The target is a calponin-homology (CH) domain-containing protein from Araneoidea.

Target sequence: MTDTEAEVKQHLYIWLKSFPFLQKKNLRRDFSDARLVAKLINYFMPKFALENAYPSCMSVAKKIDNWTRLNSKVLSQLGCQLSKENIEDLANSKADATEEFLLQLASSLYKANEHQIKTTIRQASKIALATN

Starting binder sequence: MSERDEFIEKAEEVLRRISERKLKRYVEMARREGFSEEEIELLREIVKEVPAHPVLVDYLIDKLLERLRRKRAQ

Predicted structure:
Amino acid sequence: MTDTEAEVKQHLYIWLKSFPFLQKKNLRRDFSDARLVAKLINYFMPKFALENAYPSCMSVAKKIDNWTRLNSKVLSQLGCQLSKENIEDLANSKADATEEFLLQLASSLYKANEHQIKTTIRQASKIALATN
Amino acid sequence: MSERDEFIEKAEEVLRRISERKLKRYVEMARREGFSEEEIELLREIVKEVPAHPVLVDYLIDKLLERLRRKRAQ
Repeated sequence: MTDTEAEVKQHLYIWLKSFPFLQKKNLRRDFSDARLVAKLINYFMPKFALENAYPSCMSVAKKIDNWTRLNSKVLSQLGCQLSKENIEDLANSKADATEEFLLQLASSLYKANEHQIKTTIRQASKIALATN
Repeated sequence: MSERDEFIEKAEEVLRRISERKLKRYVEMARREGFSEEEIELLREIVKEVPAHPVLVDYLIDKLLERLRRKRAQ
């Protein structure tokens, strides 16, 4: 059973390498500034992410800024909205954070029904944000 | 079923398992902090609504706990 999770992560890697712009990329390091995530989203949904809005950067502070903007403008609509801790982990290339996010993103991008995704997020958000 | 479809089905199964592992940790943490069983049930409802979205689960539970903690501090 633990081998199933490792197998899926290996398939994720193979799937990512099928994209020309992801060839020869280190998964955790090269995704840490969010730019390649924006390119991947733009491949599937050209009007959703303007890849040039997320410039390549080296400092953690600039990486966090890229993720924060991508999160608010794009990821929130895809059922992939990140917490502040998630953003910090991704910007710092923390083990497994990148793989978990990309696996969730891959699943969301292959599901065709944008309306259904928004409805699911709306329902879960009511629970999280409700005041009594 | 294509190789791509099989990958996504397996990915969703893994994502659901990750969400369930996260829920167990959040429930244990919430009980340590003294949250009621009614408040803890809200955590379970979040995962029920977005079971294949463990990253979104982190975001939504973070927001829920932030609000519950603020309410208790009043």

All structures and outcomes here come from computational prediction, not from experiment.

## Trial 1: K22N+L42I

What is modeled here is K22N+L42I, and it appears to impair binding severely. In the starting design, binder Lys22 forms a salt bridge with target Glu100, and binder Leu42 rests against target Ile127. The variant cannot be placed reliably on the target. Losing the charge pair is a plausible cause, but neither substitution is tested alone. The starting design remains the running best.

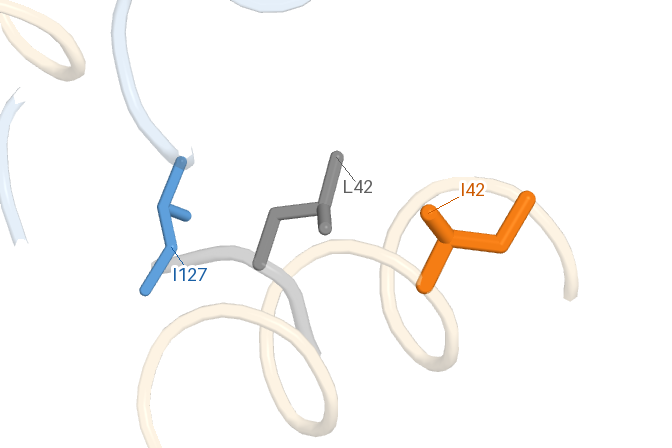
L42I overlaid on the earlier pose near target Ile127, with the old side chain gray, the new one orange and the target blue. Here and below, any dashes link polar atoms that lie close in one sampled model; some don't hold up in repeat predictions, and the text doesn't count them.

## Trial 2: V55P

What V55P produces is much weaker predicted binding. Binder Val55, early in helix 3, nestles among target Leu82, Glu100, Phe101 and Gln104, and its backbone hydrogen-bonds to Gln104. With proline, no convincing complex emerges. Proline lacks an amide hydrogen and constrains the backbone, so it may disrupt that bond.

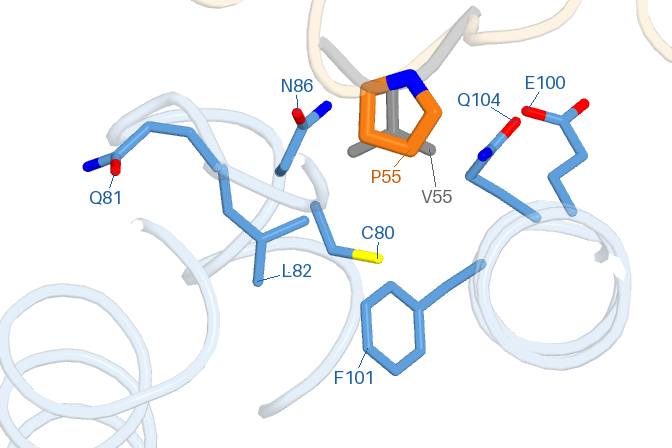
V55P among target Leu82, Glu100, Phe101 and Gln104.

## Trial 3: R21K+L56G

For this binder, R21K+L56G is predicted to hinder binding greatly. Binder Arg21 pairs with target Glu5, and binder Leu56 lies against target Gly79 and Gln81; the variant's placement is uncertain. Lysine keeps the charge, whereas glycine removes a side chain and tends to loosen helices, making L56G the likelier, though unproven, cause.

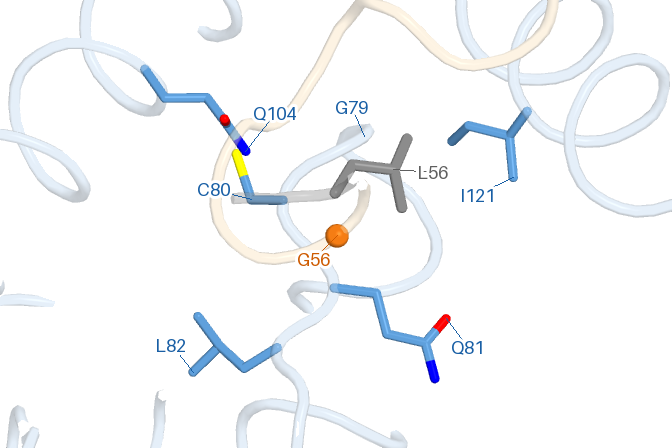
L56G overlaid on the earlier pose, near target Gly79, Gln81 and Gln104.

## Trial 4: L60D+K71R

Modeling L60D+K71R suggests that it badly impairs binding. Binder Leu60 sits against target Ala124, Ser125 and Ala128, while binder Lys71 only grazes target Asn132. The variant finds no dependable fit, perhaps because aspartate brings a charge onto a largely nonpolar patch.

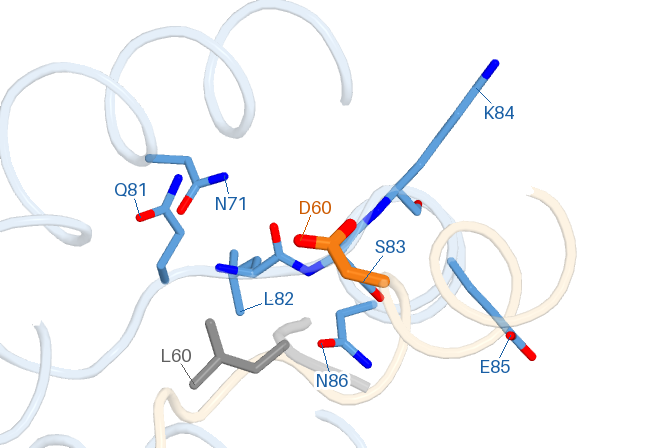
L60D overlaid on the earlier pose, with target Gln81, Leu82 and Ser83 among the residues drawn.

## Trial 5: R17K+L64F

What R17K+L64F produces is tighter predicted binding. Binder position 17 has no lasting target contact before or after. Binder Leu64 touches target Ala128, and Phe64 reaches target Thr131 as well, suggesting that the broader ring covers more surface. Elsewhere, binder Val14 gains target Thr4, while binder Leu42, Val50 and His53 give up contacts, so the credit is hard to assign. Both substitutions enter the running best.

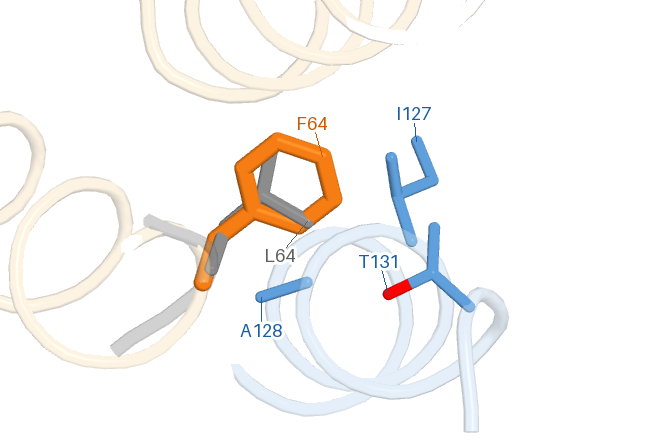
L64F beside target Ile127, Ala128 and Thr131.

## Trial 6: D58L+Y59H

For this binder, D58L+Y59H is expected to hinder binding severely. Binder Asp58 hydrogen-bonds to target Asn86 but sits near the like charge of target Glu100. Binder Tyr59 hydrogen-bonds to target Gln81 and lies along the loop from there to Ser83. The variant has no reliable placement; any relief of repulsion is presumably outweighed by disturbing these interactions.

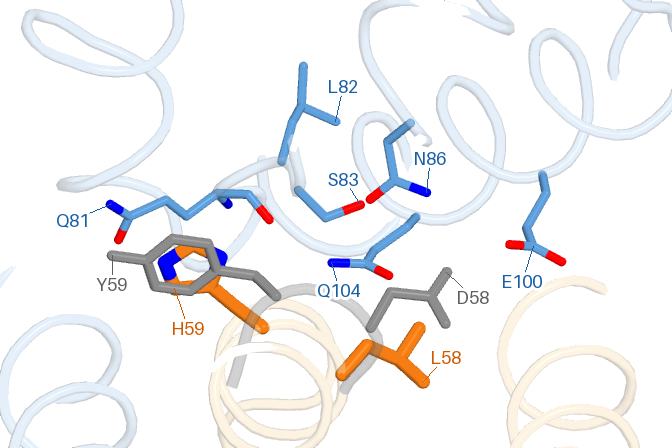
D58L+Y59H overlaid on the earlier pose, near target Gln81, Ser83, Asn86 and Glu100.

## Trial 7: E45Q

The substitution modeled here is E45Q, and it appears to impair binding sharply. Binder Glu45, in helix 2, leans on target Ile127 and makes no salt bridge to the target. Glutamine is nearly the same size, yet the complex becomes uncertain. The contacts do not explain this result.

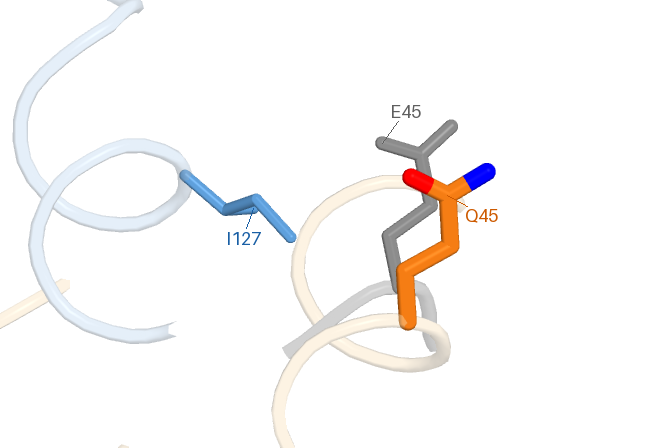
E45Q overlaid on the earlier pose beside target Ile127.

## Trial 8: V50E+L56F

V50E+L56F produces far weaker computed binding. Binder Val50, in a loop, brushes target Thr120 and Ala124, and binder Leu56 meets target Gly79. The variant's contacts cannot be trusted. Glutamate may be costly to shield from water, or phenylalanine may crowd the target loop.

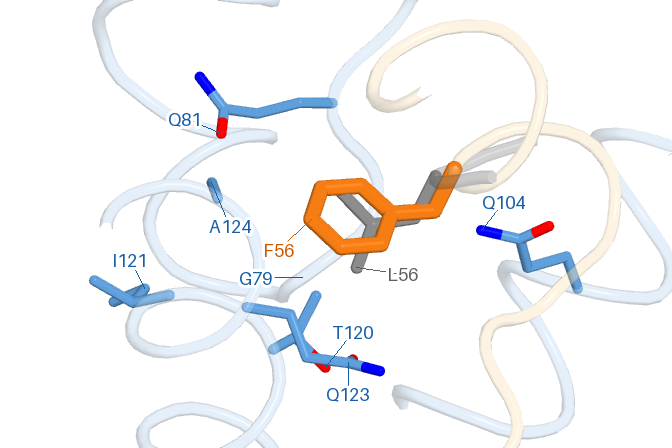
L56F with target Gly79, Gln81, Gln104 and Ile121.

## Trial 9: I8F

For this binder, I8F is predicted to help binding. Binder Ile8, in helix 1, contacts target Ser107, Tyr110 and Lys111. Phe8 keeps the first two and exchanges Lys111 for target Trp15 and Ala106, so the ring probably suits this partly aromatic surface. Binder Phe7 also gains target Val8, although binder Glu12 loses its hydrogen bond to target Ser107. I8F joins the running best.

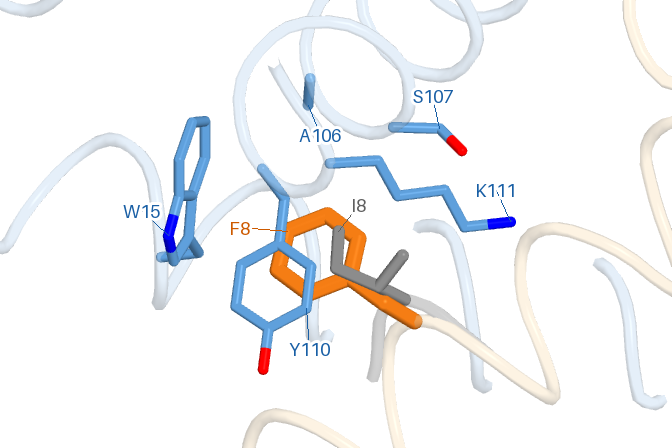
I8F among target Trp15, Ala106, Ser107 and Tyr110.

## Trial 10: L15I+E49W

When L15I+E49W is modeled, binding appears greatly impaired. Binder Leu15 presses against target Leu103 and Gln104, and binder Glu49 against target Ala124. The variant settles into no clear arrangement. Isoleucine's branching near the backbone or tryptophan's bulk could each spoil the fit.

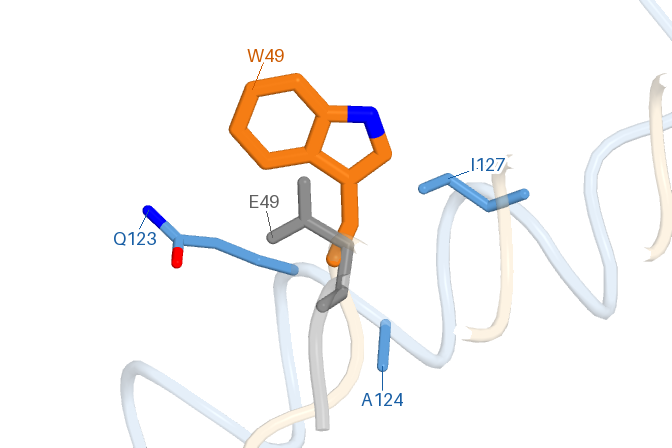
E49W overlaid on the earlier pose, near target Gln123, Ala124 and Ile127.

## Trial 11: Y59L

What Y59L produces is much weaker predicted binding. Leucine can reproduce neither binder Tyr59's hydrogen bond to target Gln81 nor its flat face against Gln81, Leu82 and Ser83, and no credible complex results. This trial isolates the tyrosine's importance, without separating ring from hydroxyl.

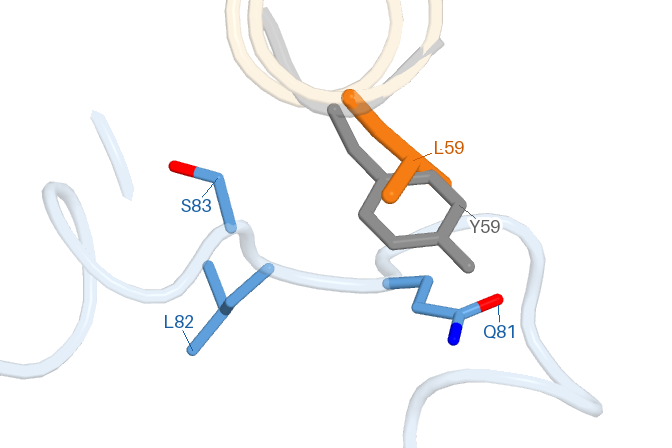
Y59L beside target Gln81, Leu82 and Ser83.

## Trial 12: K17R+H53R

For this binder, K17R+H53R is predicted to help binding greatly. Binder His53, in the loop before helix 3, touches target Gly79 and Gln104. Arg53 keeps both and hydrogen-bonds to target Ser108 and the backbone of Leu78 and Gly79. Its long reach and multiple donors probably suit these oxygen atoms.

The restored binder Arg17 meets target Met1 and may also contribute. Meanwhile, binder Leu56 gains contact with target Gln81 and a backbone hydrogen bond to target Gln104. Both substitutions pass into the running best.

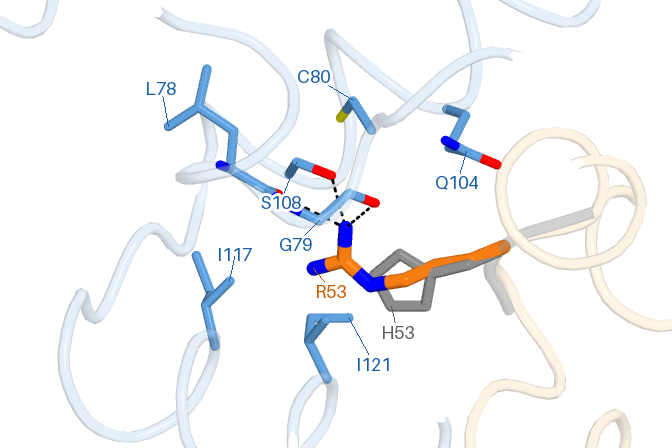
H53R with target Leu78, Gly79, Gln104 and Ser108.

## Trial 13: V55F

What is modeled in this case is V55F, and it appears to leave binding essentially unaffected. Binder Phe55 retains valine's contacts, including the backbone hydrogen bond, and adds target Leu82, Asn86 and Ala97. However, target Glu100 loses its salt bridge with binder Lys22 and its contact with binder Pro54. Gains and losses seem to cancel, and the running best keeps valine.

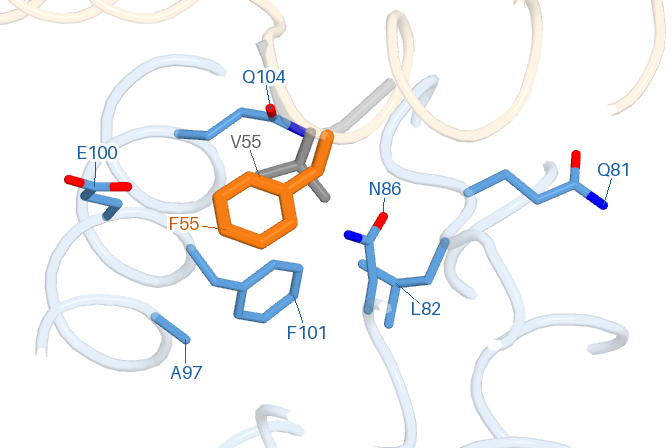
V55F among target Leu82, Asn86, Ala97 and Glu100.

## Trial 14: E49H+V55R

E49H+V55R produces far weaker modeled binding. Binder His49 keeps target Ala124 but trades Ile127 for Gln123. Binder Arg55 forms a salt bridge with target Glu100 but loses target Phe101, and binder Leu56 loses its backbone bond to target Gln104. The new charge pair apparently cannot repay these losses, though either substitution could be responsible.

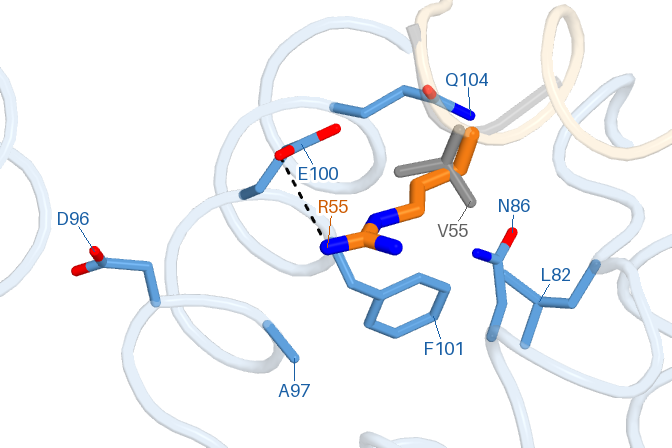
V55R with target Asn86, Glu100, Phe101 and Gln104.

## Trial 15: L15R+V55Y

For this binder, L15R+V55Y is expected to hinder binding severely. Binder Arg15 keeps leucine's partners and hydrogen-bonds to target Ser107, while binder Tyr55 bonds to the backbone of target Ala97. Binder Lys22 loses its salt bridge, but that also happens with the neutral V55F. Suspicion therefore falls on placing a charge beside target Leu103, or on accommodating the tyrosine hydroxyl.

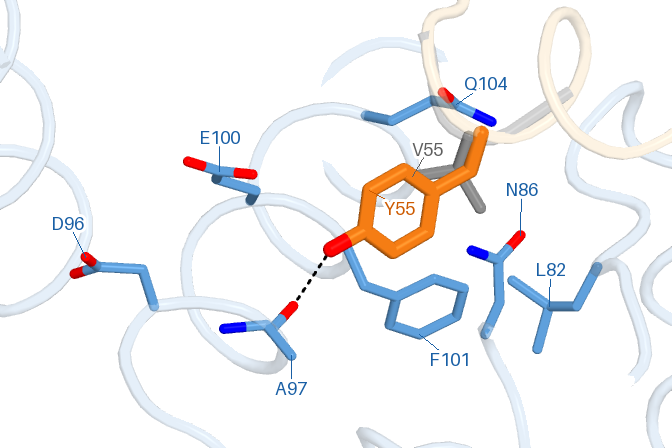
V55Y among target Leu82, Ala97, Glu100 and Phe101.

## Trial 16: F8I+D62E

As modeled, F8I+D62E appears to leave binding about the same. Binder Ile8 gives up target Trp15 for Lys111, and binder Glu12 regains its bond to target Ser107. Binder Asp62 only skims target Ser83, whereas the longer Glu62 rests on it and hydrogen-bonds to the backbone of target Lys84. These gains may offset losing the ring. Neither substitution is kept.

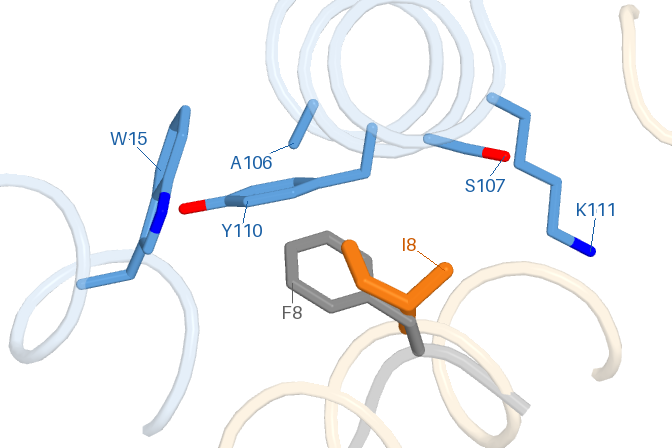
F8I with target Trp15, Ser107, Tyr110 and Lys111.

## What the predictions favor

The best design overall carries I8F+H53R+L64F and is predicted to bind far better than the start.

Final binder sequence: MSERDEFFEKAEEVLRRISERKLKRYVEMARREGFSEEEIELLREIVKEVPARPVLVDYLIDKFLERLRRKRAQ

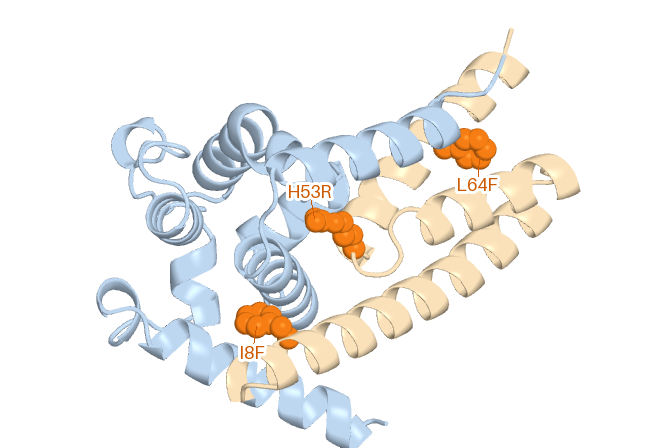
The final complex, with the target pale blue, the binder pale orange and the side chains changed by I8F+H53R+L64F as orange spheres.

In binder helix 1, the predictions favor an aromatic ring at position 8, against target Trp15 and Tyr110. At binder position 53 they favor a long hydrogen-bond donor reaching the target backbone at Leu78 and Gly79, and at position 64 a phenylalanine over target Ala128, although each was tested only alongside a change at position 17.

They also favor keeping binder Tyr59 along the target's Gln81 loop, Glu45 for reasons that remain unclear, and a nonpolar residue at position 55, valine or phenylalanine, whose backbone can bond to target Gln104.

They disfavor proline at binder position 55. Paired substitutions suggest, less firmly, avoiding charges at binder positions 15, 50, 55 and 60, and leaving Lys22, Glu49 and Leu56 in place. An added salt bridge or hydrogen bond does not by itself ensure tighter predicted binding, so weigh each against the contacts it displaces.